# Fitting a nanobody to the spore protein SspI

The target was SspI, a small acid-soluble spore protein from Mycoplasmatota. Its binding site spanned the N-terminal tail, the helix that follows it, and a largely nonpolar patch formed with later helices.

Target sequence: MNLDIRQAVKNNLVNASNIDVLNTINDAMTISEEKVLPGLGVLFELYWQGANDEERNRIALTIANSMRQ

Starting nanobody: DVQLVESGGGLVQPGGSLRLSCAASGDISILALVGWYRQAPGKQRELVATIFKNGSTRYADSVKGRFTISRDNAKNTVYLQMNSLRPEDTAVYYCNAIEMEGIIIVDAYWGQGTLVTVSS

Modelled complex:
């Protein structure tokens, strides 16, 4: 239970290119263990903080559609 | 695996100082972060200070200007220098460390805690 994971992720990805970030996310998606989830959460938070209302609504709709059964 | 052992707690008067140590059984230079937490009786555990792999630090507002976190890689030890201590700093202090690979948490480690009592 560590509240500073946000800064650790930012430090680990300092100066990362868009390609580096894509590779990091794709690699994380190959991992079935839940230990990848906090880091992905930090990346999503960074995206969300920079997104405008249209982008936020679009991604929320995409996520909501993924939950439908 | 990394084992963490805290030391340096004790009884101190208000306005006094203590230095806590968190000794690690492994190489701390590879840990993404080492943090100090505290838990007072009847309260939730709270983050006090963090030192990151790159040497940067963060502090809770309640301790800024009074506490300093530092690291000695040669001794595999992280320190919390606590100055201008107040009765409200009374708590059990725990160190915590996170080993990461990119965005993946590899392992998390906790020490056993060391008691700090600030009382006249």
């Amino acid at each position: 239970m560590n509240l500073d994971i946000r800064q650790a992720v930012k430090n680990n990805l300092v100066n990362a290119s868009n390609i580096d970030v894509l590779n990091t996310i794709n690699d994380a998606m190959t991992i079935s263990e839940e230990k990848v989830l906090p880091g992905l959460g930090v990346l999503f938070e960074l995206y969300w903080q920079g997104a405008n209302d249209e982008e936020r609504n679009r991604i929320a709709l995409t996520i909501a559609n993924s939950m439908r059964q | 695996d990394v084992q963490l052992v805290e030391s340096g707690g004790g009884l101190v008067q208000p306005g006094g100082s203590l230095r806590l140590s968190c000794a690690a059984s492994g190489d701390i230079s590879i840990l993404a972060l080492v943090g100090w937490y505290r838990q007072a009786p009847g309260k939730q555990r709270e983050l006090v200070a963090t030192i990151f792999k790159n040497g940067s630090t963060r502090y809770a507002d309640s301790v800024k200007g009074r506490f300093t976190i530092s690291r000695d890689n040669a001794k595999n030890t992280v320190y919390l220098q606590m100055n201008s201590l107040r009765p409200e700093d009374t708590a059990v202090y725990y160190c915590n460390a996170i080993e990461m690979e990119g965005i993946i948490i590899v392992d998390a480690y906790w020490g056993q805690g060391t008691l700090v009592t600030v009382s006249s």

Residues are numbered sequentially along each chain, not by an antibody scheme. At the start, the binder's CDR2 loop lay against target D4, Q7 and A8, while CDR3 reached the patch around T24, L40 and L43. Each mutant was built on and compared with the best design so far, called the template. All complexes were modelled, so every outcome is a prediction rather than a measurement.

## 1. G102K

G102K, in CDR3, gave a predicted gain. Lysine kept glycine's backbone hydrogen bond to target N12 and added packing against T24, probably through the hydrocarbon stem of its side chain. This mutant became the template.

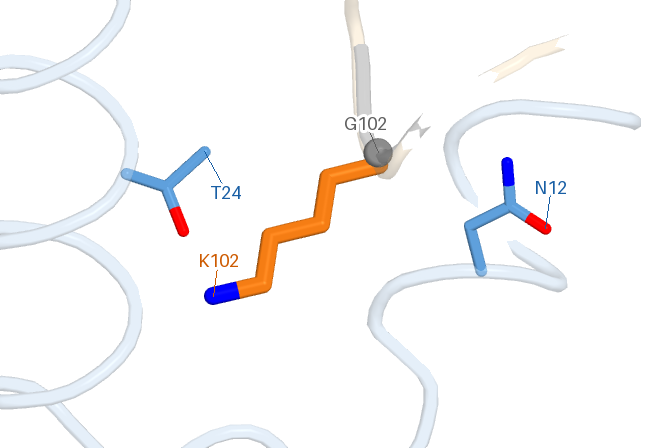
G102K beside target N12 and T24, with the old side chain in gray, the new one in orange and target residues in blue. Here and below, any dashes link polar atoms that lie close in one sampled model; the discussion ignores those that don't recur across predictions.

## 2. L31F, F52Y, K53S and N54D

With L31F in CDR1 and F52Y, K53S and N54D in CDR2, the modelled interaction became much stronger. Y52 kept a ring against target Q7 and A8 and added a hydrogen bond to the D4 backbone. S53 bonded to target N11, previously N54's partner, while D54 bonded to Q7. Position 31 made no steady contact either way, and binder L33 and T50 lost their hold on D4.

The new polar network plausibly helped, though no single replacement could be credited. All four were carried forward.

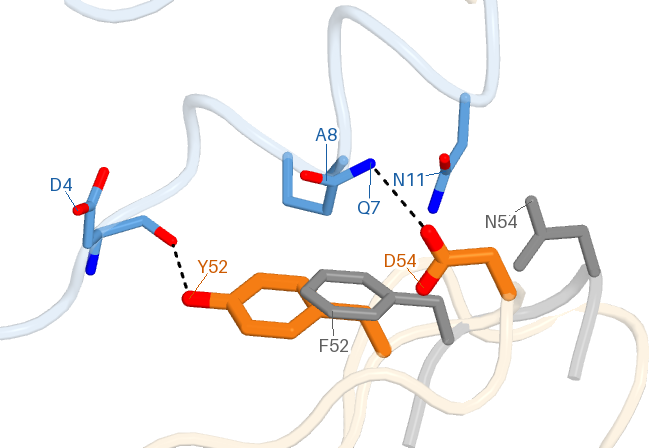
F52Y and N54D with target D4, Q7, A8 and N11.

## 3. D54A

D54A, in CDR2, caused a large predicted loss and was dropped. Alanine gave up aspartate's hydrogen bond to target Q7 and its packing against Q7 and N11. Binder Y52 and S53 lost their hydrogen bonds too, suggesting that D54 helped position its neighbours.

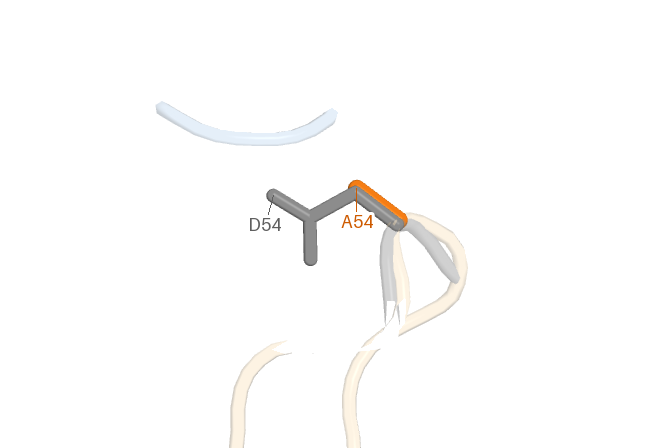
D54A, with the old binder laid onto the new pose and no target residue near enough to draw.

## 4. K102N

The CDR3 mutant K102N was expected to be a weaker binder. Asparagine retained the backbone bond to target N12 and contact with L13, but seemed too short to reach T24. Lysine stayed.

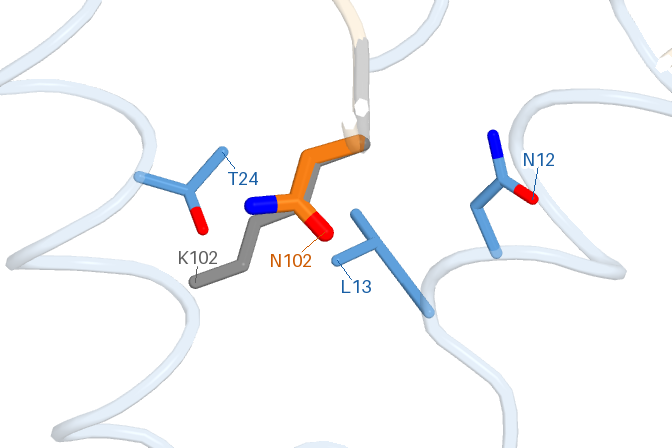
K102N with target N12, L13 and T24.

## 5. L33F

L33F, in CDR1, made the modelled interaction much weaker. Leucine had only grazed the target, whereas phenylalanine pressed against D4, I5 and A8. However, binder S53 and D54 lost their hydrogen bonds, and Y52's shifted off the target D4 backbone. The bulkier ring may have nudged CDR2 out of place, and it was not kept.

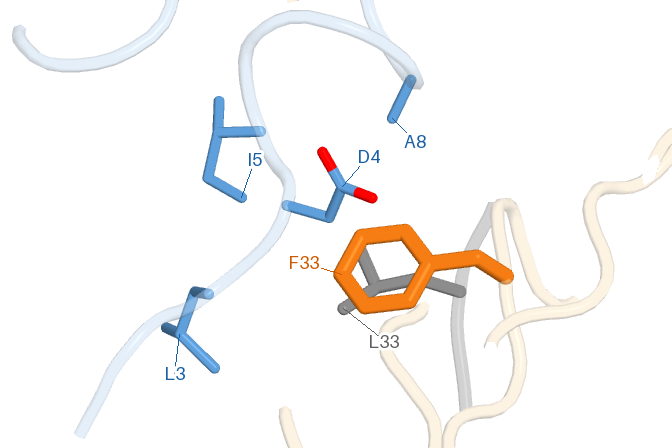
L33F with target L3, D4, I5 and A8.

## 6. S56R, M100W, I103S and I105V

Combining S56R in CDR2 with M100W, I103S and I105V in CDR3 brought a large predicted loss. The mutant could not be placed reliably, so its contacts were unknown. In the template, which was retained, M100 lay against target I5 and I103 filled the nonpolar patch, while S56 and I105 were peripheral. Putting a small polar serine in that patch was one possible cause.

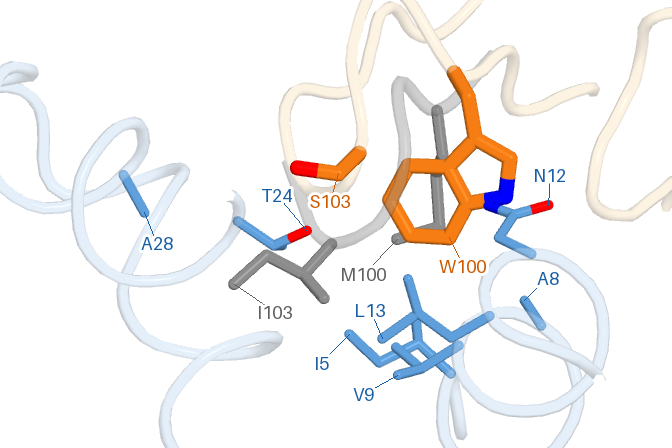
I103S and M100W laid onto the template's pose, with target I5, V9, L13, T24 and neighbours.

## 7. S53V

S53V weakened the modelled interaction and was discarded. Lacking serine's hydroxyl, valine merely brushed target N11 instead of bonding to it. Next door in CDR2, D54 also lost its bond to target Q7, and new contacts elsewhere apparently did not compensate.

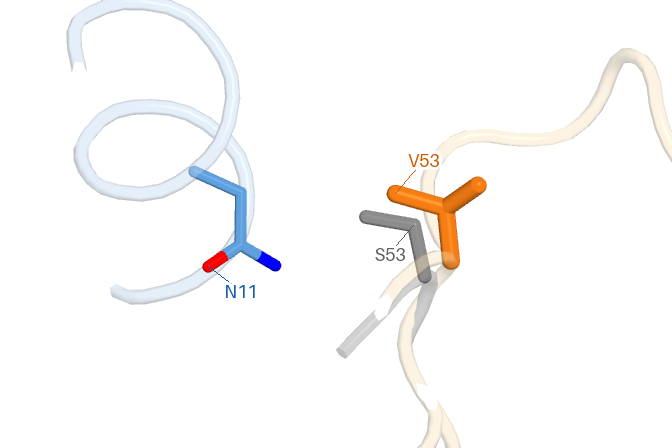
S53V beside target N11.

## 8. Y52G

Y52G was expected to make a far weaker binder, and tyrosine stayed. No dependable binding position emerged. Glycine removed both the ring that had covered target Q7 and A8 and the hydroxyl available to the D4 backbone, suggesting that this side chain anchored CDR2.

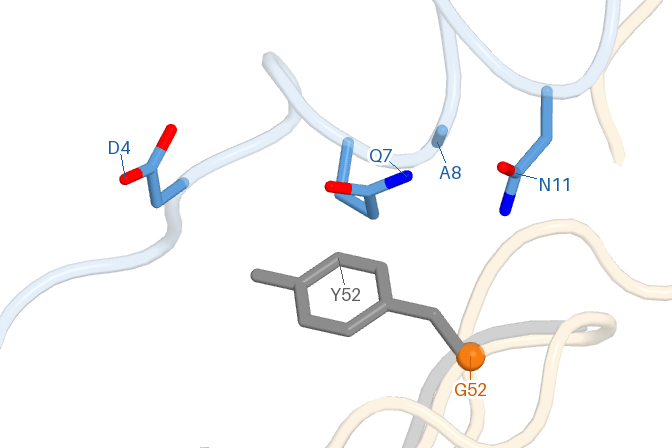
Y52G laid onto the template's pose, with target D4, Q7, A8 and N11.

## 9. Y52K, S56Q, Y59V and K102L

Y52K, S56Q and Y59V in CDR2, together with K102L in CDR3, produced a large predicted loss and left the binder's placement uncertain. S56 and Y59 had hardly met the target, so losing the Y52 ring or the reach of K102 seemed the likelier cause, though the effects could not be separated. None was kept.

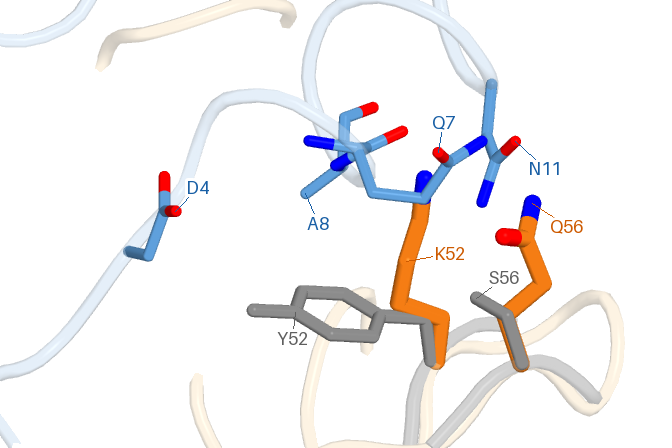
Y52K and S56Q laid onto the template's pose, with target D4, Q7, A8 and N11.

## 10. A108D

A108D, in CDR3, strengthened the modelled interaction and joined the template. Neither side chain steadily touched the target, so direct contact did not explain the gain. Elsewhere, binder D54 added a hydrogen bond to target N11, I98 met target L3, and R58 traded its salt bridge with target D4 for a bond to the N2 backbone. The effect may have been indirect.

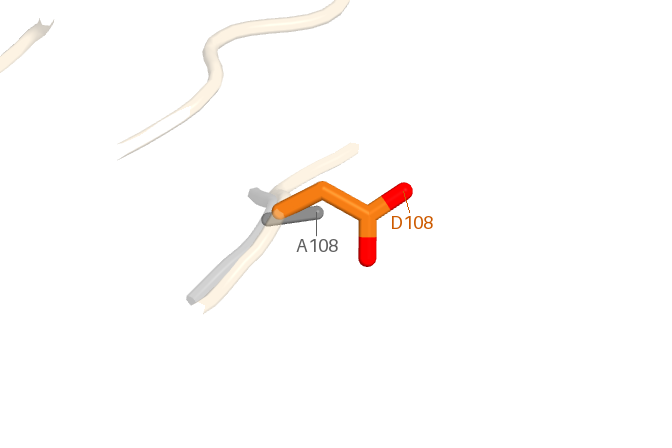
A108D, with no target residue near enough to draw.

## 11. I103T

I103T, in CDR3, led to a large predicted loss. Isoleucine had nestled among target V9, T24, G39, L40 and L43, whereas threonine reached only G39 and L43. The smaller, more polar side chain probably left this greasy patch poorly filled. The template kept I103.

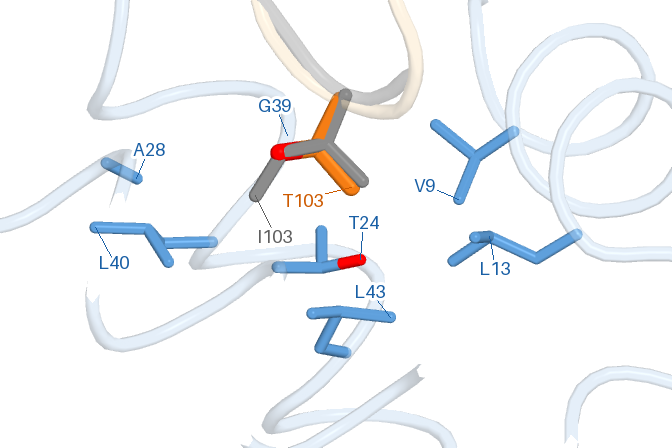
I103T with target V9, L13, T24, A28, G39, L40 and L43.

## 12. Y52L, D54E, S56K and I105R

The mutant carrying Y52L, D54E and S56K in CDR2 and I105R in CDR3 was expected to bind far more weakly, and was set aside. Its contacts could not be modelled with confidence. S56 and I105 had only skimmed the target, so removing the Y52 ring or lengthening D54 beside target Q7 and N11 offered plausible, unproven explanations.

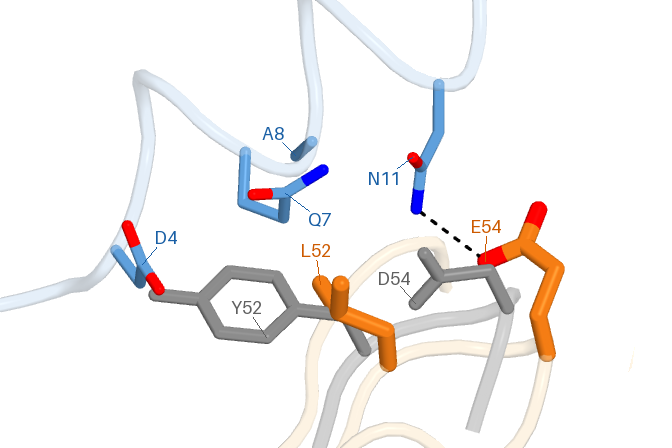
Y52L and D54E with target D4, Q7, A8 and N11.

## 13. L33Q, T50I, D54N and I105P

L33Q, T50I, D54N and I105P, spread over all three CDRs, gave a predicted loss. Previously marginal positions gained contacts: Q33 bonded to the target backbone at N2 and D4, and P105 lay against target M1 and L3. I50 made no steady contact, and N54 kept the bond to target N11 but lost Q7. Y52's bond also left the D4 backbone. These CDR2 disturbances may have outweighed the additions, and the template was unchanged.

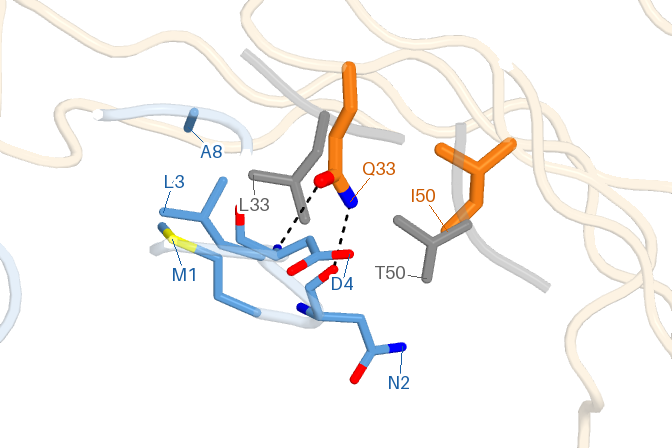
L33Q and T50I with target M1, N2, L3, D4 and A8.

## 14. R58H

After R58H, in CDR2, the modelled interaction got weaker. Arginine had rested against target M1 and bonded to the N2 backbone. Histidine held neither contact, perhaps for lack of reach, and was not adopted.

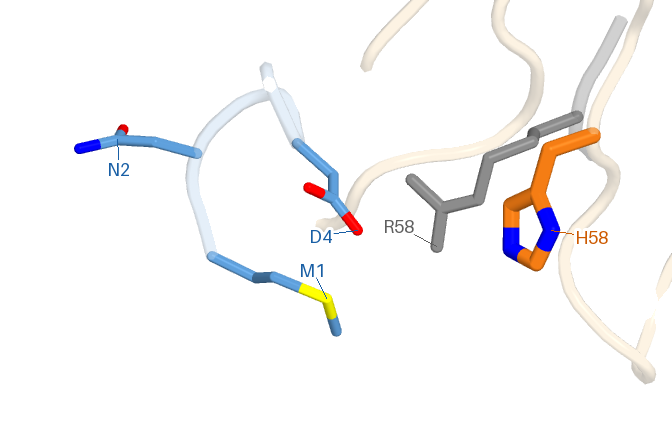
R58H with target M1, N2 and D4.

## 15. K102Y

K102Y, in CDR3, resulted in a large predicted loss, so lysine remained. Like asparagine, tyrosine kept target N12 and L13 but missed T24. The contacts that had arrived with A108D also vanished, hinting that the rigid ring shifted the wider interface.

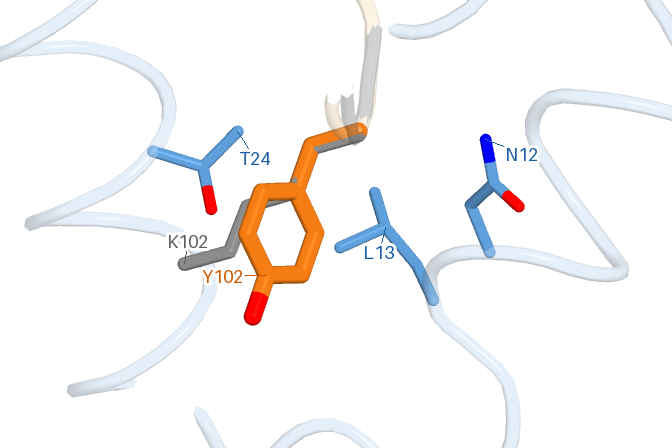
K102Y with target N12, L13 and T24.

## 16. R58M

R58M left predicted binding about the same, and the template stood. Methionine preserved the packing against target M1 without the bond to N2. Set beside the histidine result, this suggested that a long, flexible side chain mattered more here than charge or hydrogen bonding.

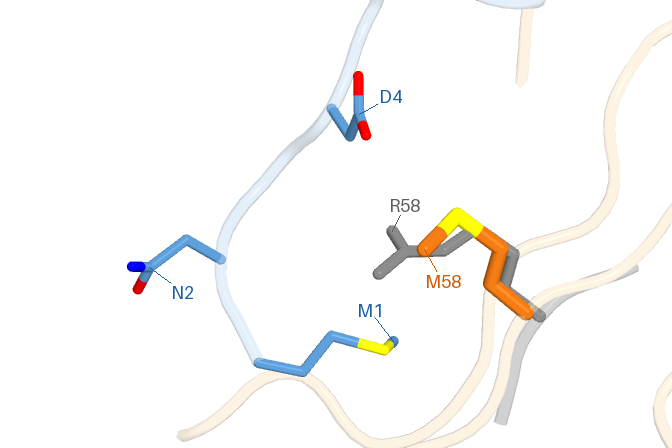
R58M with target M1, N2 and D4.

## The final design

The best design carried L31F, F52Y, K53S, N54D, G102K and A108D. It was expected to be a much stronger binder than the starting nanobody, and its interface was modelled with confidence.

Final sequence: DVQLVESGGGLVQPGGSLRLSCAASGDISIFALVGWYRQAPGKQRELVATIYSDGSTRYADSVKGRFTISRDNAKNTVYLQMNSLRPEDTAVYYCNAIEMEKIIIVDDYWGQGTLVTVSS

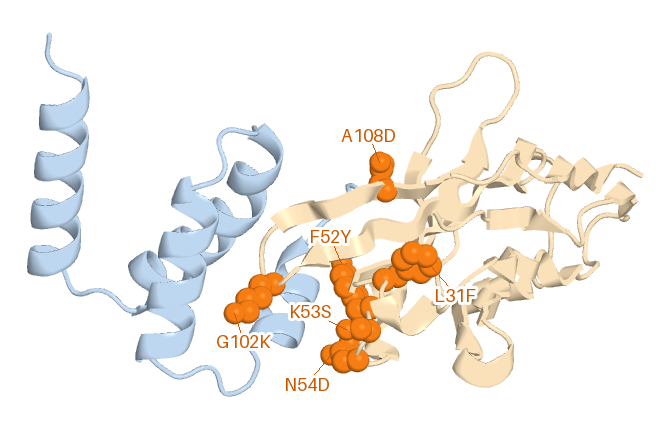
The final complex, with the target in pale blue, the binder in pale orange and side chains that differ from the start as orange spheres.

## What SspI wants from a binder

Along the target's first helix, the predictions favored an aromatic anchor with short polar neighbours: binder Y52 over target Q7 and A8, and S53 and D54 hydrogen bonding to N11 and Q7. At the nonpolar patch they favored a sizeable hydrophobic residue, binder I103, beside a long, flexible K102 that reached target T24. Binder M100 and I104 added further nonpolar packing. Position 58 accepted arginine or methionine against target M1, and aspartate was preferred to alanine at 108 for unclear reasons.

The models argued against stripping the ring from binder position 52, removing polar groups at 53 or 54, making 103 smaller and polar, or placing asparagine or tyrosine at 102 or histidine at 58. They also disfavored phenylalanine at 33, where extra packing came at the expense of CDR2's hydrogen bonds.